# Changing an antibody against a DUF1858 protein, mutant by mutant

The target is a DUF1858 domain-containing protein from Thermococcus onnurineus.

Target sequence: MEVKECDDNLDEIIEDTNVAKLLRAYPQSLEILVKYGFSPLQNPAMRKTLARTVTLRQAKKLLGMSDEKFEKMMEELKKLEKRD

Starting antibody Fv, numbered sequentially along each chain: VH: QVQLVQSGAEVKKPGASVKVSCKASGYTFTNSLTHWVRQAPGQGLEWMGTIFEQFNYQNYAQKFQGRVSMTRDTSTSTVYMELSSLRYEDTAVYYCARVEYTTVYIDGEQRLDLTSYWGQGTLVTVSS VL: QSVLTQPASVSGSPGQSITISCTGTSSDIDDDDDVSWYQQHPGKAPKLMIYENSNRPSGVSSRFSGSKSGNTASLTISGLQAEDEADYYCFSYYDANNYVFGGGTKLTVL

Here is the predicted structure of the unmutated complex.
């Protein structure tokens, strides 16, 4: 059994997870977020600013994302929790 | 150089609204954000909210949720802050503060440099 | 509620060094949170002195330095000068999705 040290500020990926903290704890999340329409995150300046101000729930609203699309994005993101 | 020029001082009665403008010269809204910050007489700085002008996205401090609105006009490089249902406690100087990131190269490495610009402040007095 | 705590005042003599602290709870300031420091002279708009914990914008004297350890950010001013007498505010990301200023510290140069 191997225990990977996680960021103290990110126990699990939920709707209220802050996007900047998500990107730090799980760098692979960037690809997923961009895939689902969060293309501003391709810009490093936005990862330092905009991402610090939004949760996943707020990102859904900003992007006009349907409930179905958001649930699919969350499913992909949650897969990262156990991959290490 | 970027200058932020704010609208002039205002006197308002309790229950009214005020809209403060902040015009940026020499820039378009890219890789930047604007904070609105107020300071009551003799008090510290208070963050009210942030607007990301390029995306028309706002994040308001919880205290002001429901009373504050931040907007922008990209054609004039102007941001606005409107505060409604004014109270005596809203008497303050209101600042816009633009934060801008630029890319610089040092020893062949890409880094993000930060510049901050502040408007001159707008005194809003709430008085009967 | 979590807030950024600064001493109300600090003082020093010309030529000395002083340090102003900014302490949050473990949920407010950690290794990943970036702290900025602002200087404000009476009747003037604030001026950015430090960003991202320790970086100085162009035009800010090297006498100003910043650091962060654990839940505490620090602004150090070396070689104190009369012009350094001002209010100083830390500013950071606070609880979920909010920015917050510390309460401010009045620096007096004797």

All structures and binding effects here are computed predictions, not experimental measurements.

## 1. Heavy-chain F55R and L112I

Heavy-chain F55 rests against target P40, M46 and L50, and heavy-chain L112 against target P44 and K48. How is binding affected by F55R with L112I?

Prediction: Very negatively, so the starting design remains the running best. No reliable bound structure emerges. A charge in a nonpolar patch is the likelier culprit, though L112I may contribute.

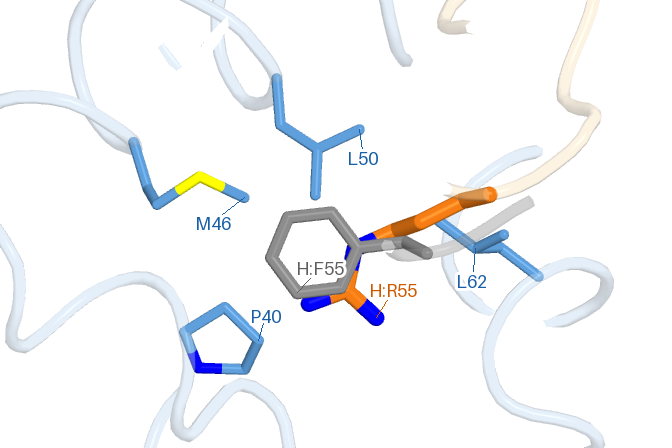
Heavy-chain F55R, with the old side chain gray, the new one orange, and target P40, M46, L50 and L62 blue. The close-ups each come from a single predicted structure, whose polar contacts are dashed; a bond that most other predictions lack is treated as absent in the text.

## 2. Heavy-chain S32D and light-chain N97D

Heavy-chain S32 grazes target M46, while light-chain N97 hydrogen-bonds to target N18 and touches T53. Is binding enhanced by S32D with N97D?

Prediction: No, it is essentially unaltered, and neither change is kept. Neither aspartate holds a steady contact, suggesting that the bond to target N18 is dispensable.

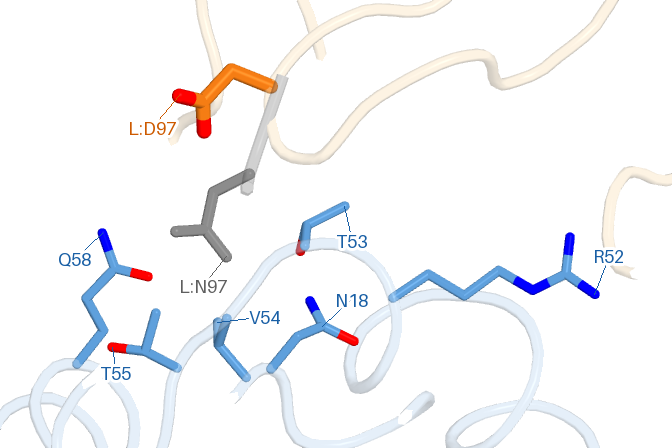
Light-chain N97D near target N18, R52 and T53.

## 3. Light-chain D33K and Y93N

Light-chain D33 has no steady contact, while light-chain Y93 lies against target R52 and hydrogen-bonds to its backbone. Is this binder improved by D33K with Y93N?

Prediction: It appears not; it fares about the same and is set aside. The lysine brushes target R52 and the asparagine hydrogen-bonds to it, perhaps offsetting the lost ring.

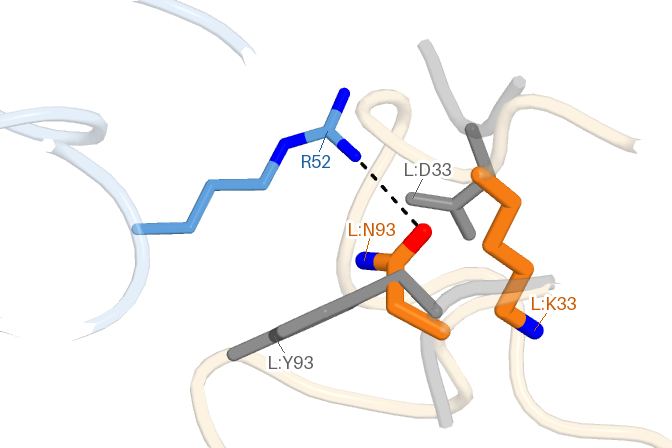
Light-chain Y93N and D33K beside target R52, with the old binder overlaid on the new pose.

## 4. Heavy-chain F52R and Y57F

Heavy-chain F52 sits on target T49, L50 and T53. Heavy-chain Y57 meets target L50, V54 and L62 and hydrogen-bonds to the T53 backbone. Claim: F52R with Y57F binds better than the running best. Agree or disagree?

Prediction: Disagree; it binds far worse and is dropped. The antibody cannot be placed with confidence. Burying arginine against target L50 is probably costly, and Y57F also removes a hydrogen-bonding hydroxyl.

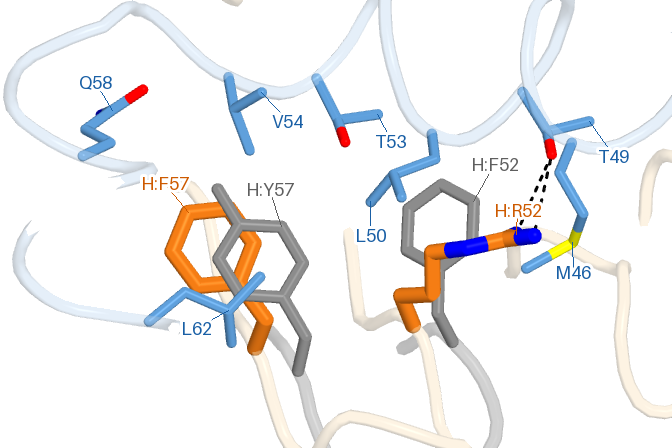
Heavy-chain F52R and Y57F with target T49, L50, T53, V54 and L62.

## 5. Heavy-chain F52L and Y101F

Heavy-chain F52 covers target T49, L50 and T53, and heavy-chain Y101 covers target A45 and T49. Does F52L with Y101F weaken binding?

Prediction: No, binding looks unaffected, and the running best stands. Both replacements keep those partners, so nonpolar bulk seems sufficient at these positions.

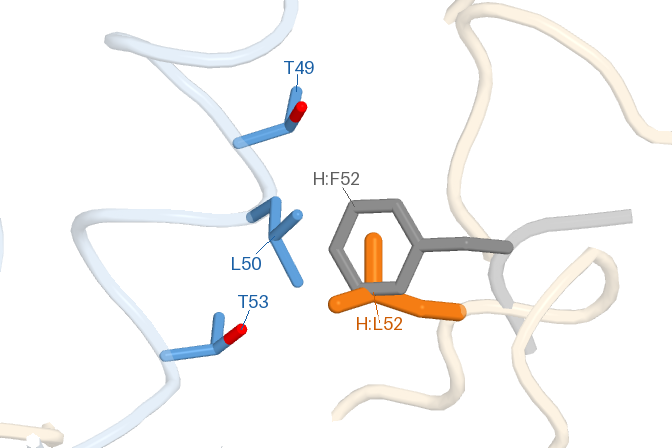
Heavy-chain F52L against target T49, L50 and T53.

## 6. Heavy-chain F52Y and Y57F

Heavy-chain F52 and Y57 both touch target L50, and the tyrosine hydrogen-bonds to the target T53 backbone. How is binding affected by F52Y with Y57F?

Prediction: Negatively, and the pair is discarded. There is no trustworthy pose to inspect. A hydroxyl may fit poorly at heavy-chain 52, but Y57F, shared with mutant 4, could also be responsible.

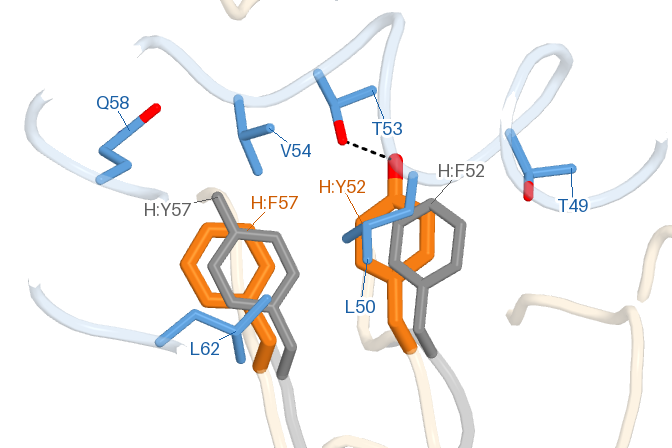
Heavy-chain F52Y and Y57F near target T49, L50, T53, V54 and L62.

## 7. Heavy-chain F55Y and light-chain Y93W

Heavy-chain F55 contacts target P40, M46 and L50, and light-chain Y93 engages target R52. Is binding enhanced by F55Y with Y93W?

Prediction: Yes, enhanced, and this becomes the running best. Both rings preserve the old contacts, and the tryptophan also reaches target T53. Heavy-chain Y57 gains packing and another hydrogen bond at that threonine. Fuller coverage of it may explain the gain, though neither change can be credited alone.

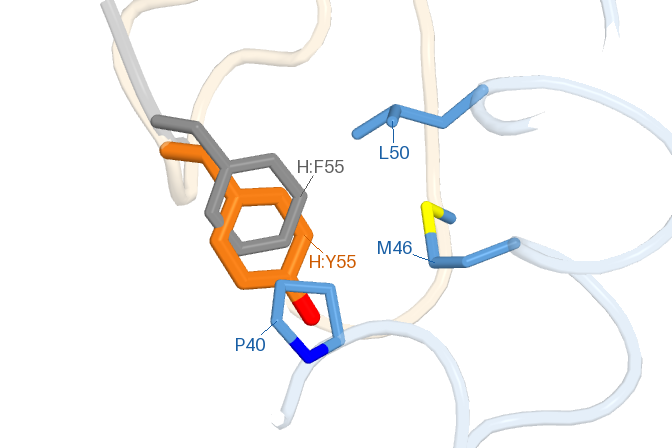
Heavy-chain F55Y beside target P40, M46 and L50.

## 8. Light-chain D30F and D32Q

Light-chain D30 skims target K21. Light-chain D32 forms a salt bridge with target R24, and its backbone hydrogen-bonds to target R52. Is this binder improved by D30F with D32Q?

Prediction: It appears not; binding worsens, so mutant 7 stays. Neither new residue holds the target, and heavy-chain Y57 loses part of its grip on target T53. Removing two acids near basic residues plausibly hurts in this pose.

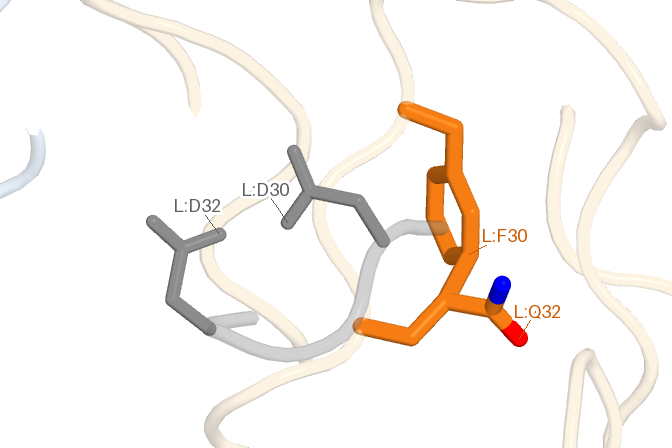
Light-chain D30F and D32Q, with the old binder overlaid on the new pose and no target residue near enough to draw.

## 9. Heavy-chain N31G and Y57I

Heavy-chain N31 hydrogen-bonds to target N43. Heavy-chain Y57 touches target L50, T53, V54 and L62, with hydrogen bonds to T53. Claim: N31G with Y57I binds better than the running best. Agree or disagree?

Prediction: Agree, it binds better, and both changes carry forward. The pose shifts: the glycine backbone hydrogen-bonds to target T49, the isoleucine nestles against target T53, V54 and L62, and heavy-chain N59 takes over the bond to the target T53 backbone. Smaller side chains may let the antibody settle more favorably.

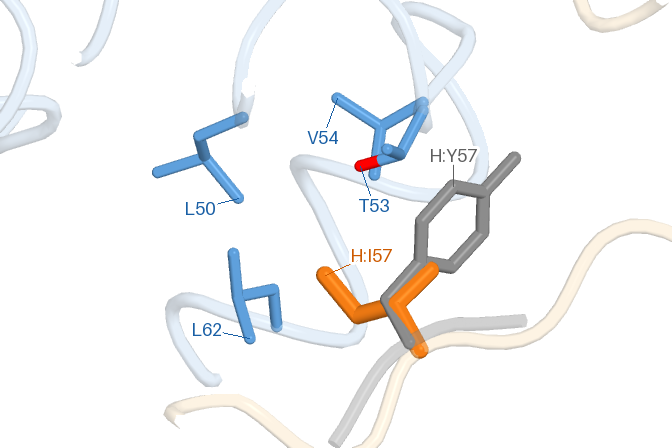
Heavy-chain Y57I with target L50, T53, V54 and L62, the old binder overlaid on the new pose.

## 10. Heavy-chain Y55D and light-chain N97W

Heavy-chain Y55 now lies on target M46, L50 and L62, and light-chain N97 hydrogen-bonds to target N18 and Q58. Does Y55D with N97W weaken binding?

Prediction: Yes, greatly, and neither is kept. In a shifted pose, the aspartate meets target P40, M46 and N43, the tryptophan only grazes target T53, and heavy-chain I57 leaves target T53 and V54. As in mutant 1, charge at heavy-chain 55 seems ill suited to the nonpolar patch.

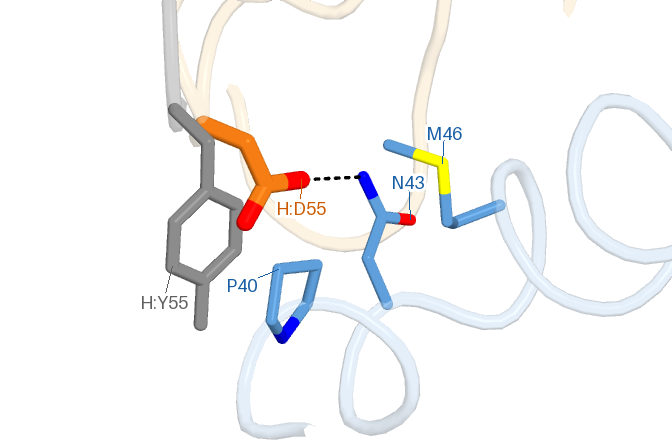
Heavy-chain Y55D near target P40, N43 and M46, the old binder overlaid on the new pose.

## 11. Heavy-chain L33Y and light-chain D30E

Heavy-chain L33 lightly touches target T49 and T53, as light-chain D30 does target K21 and R24. How is binding affected by L33Y with D30E?

Prediction: Negatively, leaving mutant 9 the running best. The tyrosine presses on target T49, while the glutamate forms a salt bridge with target K21 and touches D8. These added contacts do not clearly explain the loss, though repulsion from target D8 is possible.

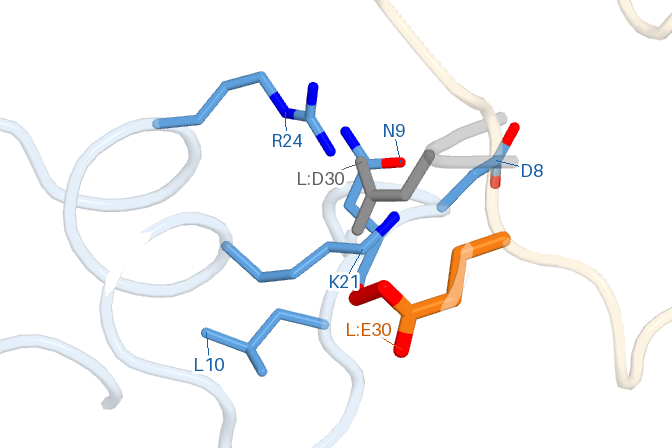
Light-chain D30E among target D8, K21 and R24.

## 12. Heavy-chain G31H and light-chain D34Y

The heavy-chain G31 backbone hydrogen-bonds to target T49, and light-chain D34 forms salt bridges with target R24 and R52. Is binding enhanced by G31H with D34Y?

Prediction: No, it is sharply diminished, and both are dropped. The histidine bonds to target N43 instead, and the tyrosine leans on target K48. Losing the salt bridges is a likely cause, though G31H may share the blame.

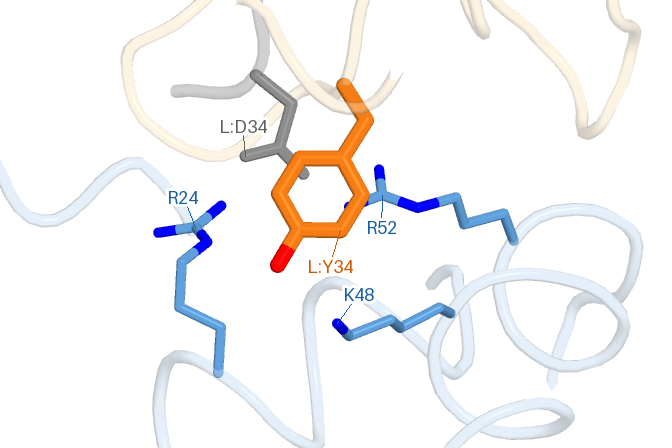
Light-chain D34Y with target R24, K48 and R52.

## 13. Heavy-chain F52K and light-chain D95Y

Heavy-chain F52 contacts target M46, T49, L50 and T53, while light-chain D95 just reaches target K21. Is this binder improved by F52K with D95Y?

Prediction: It appears not; binding worsens, and the running best holds. The lysine retains only target T49 and L50, and the tyrosine finds target V3 and K4. Charge at heavy-chain 52 again looks unfavorable.

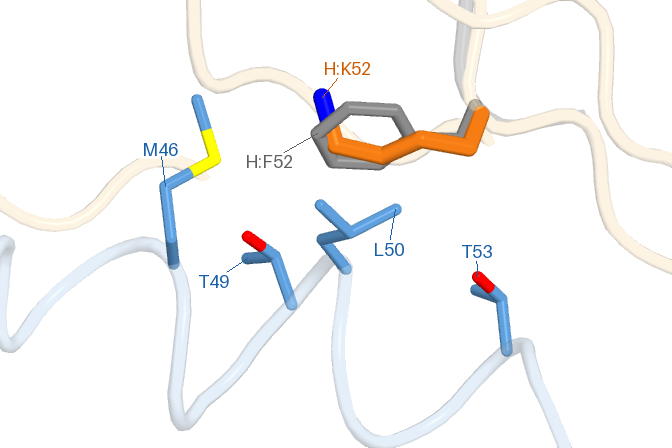
Heavy-chain F52K beside target M46, T49, L50 and T53.

## 14. Light-chain D32K and Y94L

In the running best, neither light-chain D32 nor Y94 steadily touches the target. Claim: D32K with Y94L makes a better binder. Agree or disagree?

Prediction: Agree, it binds better and becomes the running best. The lysine lies along target R24 and hydrogen-bonds to it through its own backbone, while the leucine backbone bonds to target K21. Light-chain D34 trades its salt bridge with target R24 for one with K48. The gain may reflect loop placement more than charge, since light-chain D32 had already lost its earlier salt bridge.

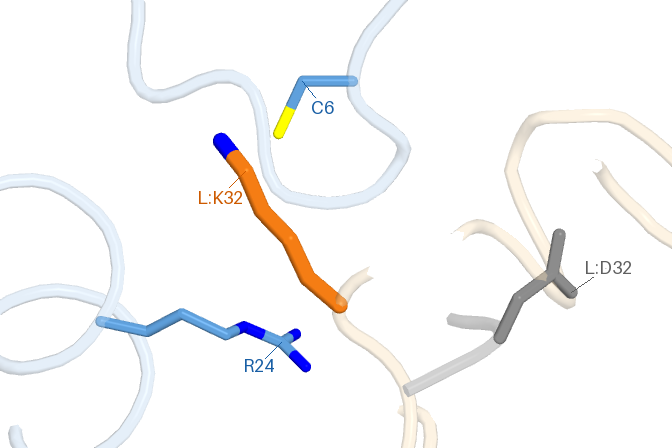
Light-chain D32K near target C6 and R24, the old binder overlaid on the new pose.

## 15. Heavy-chain T103L and T115G

Heavy-chain T103 brushes target N43, P44 and A45, and heavy-chain T115 makes no lasting contact. Does T103L with T115G weaken binding?

Prediction: No, binding looks unaffected, and the changes are not kept. The leucine only skims target P44 and the glycine has no steady partner, so both positions seem peripheral.

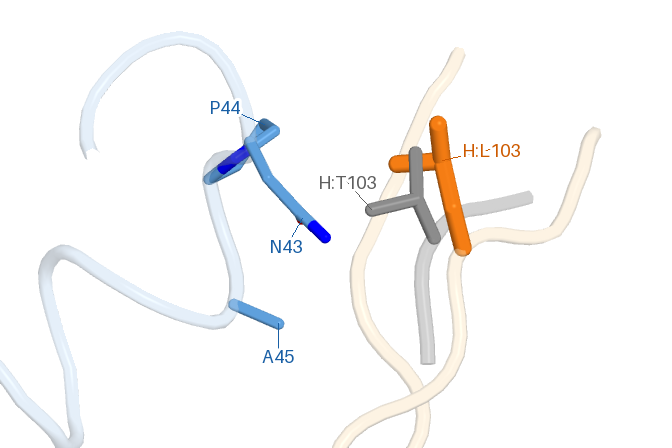
Heavy-chain T103L near target N43, P44 and A45.

## What does this target want from a binder?

The overall best is mutant 14, predicted to bind far better than the start, with a confidently modelled interface. It carries heavy-chain N31G, F55Y and Y57I and light-chain D32K, Y93W and Y94L.

Final sequence: VH: QVQLVQSGAEVKKPGASVKVSCKASGYTFTGSLTHWVRQAPGQGLEWMGTIFEQYNIQNYAQKFQGRVSMTRDTSTSTVYMELSSLRYEDTAVYYCARVEYTTVYIDGEQRLDLTSYWGQGTLVTVSS VL: QSVLTQPASVSGSPGQSITISCTGTSSDIDDKDDVSWYQQHPGKAPKLMIYENSNRPSGVSSRFSGSKSGNTASLTISGLQAEDEADYYCFSWLDANNYVFGGGTKLTVL

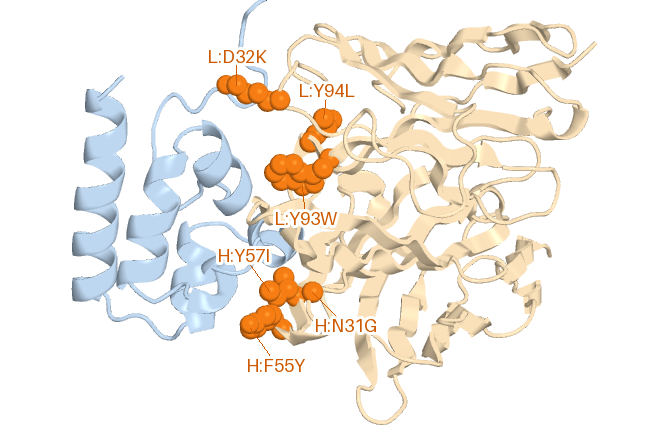
The final complex, with the target pale blue, the binder pale orange and side chains that differ from the start as orange spheres.

Because the changes come in pairs, preferences at single positions are inferences. The predictions favor uncharged, largely nonpolar heavy-chain residues over target M46, T49, L50, V54 and L62: phenylalanine or leucine at 52, an aromatic ring at 55 and isoleucine at 57, accompanied by glycine at 31. A ring at heavy-chain 101 and leucine at 112 cover the stretch around target A45 and K48.

On the light chain, they favor aspartate at 34 to pair with target K48 and R52, tryptophan at 93 to span target N18, A20, K21 and R52, and backbone hydrogen bonds from 32 and 94 to target R24 and K21.

They disfavor charge at heavy-chain 52 or 55 and replacing the acid at light-chain 34 with a ring. Extra contacts at the rim do not by themselves promise better predicted binding.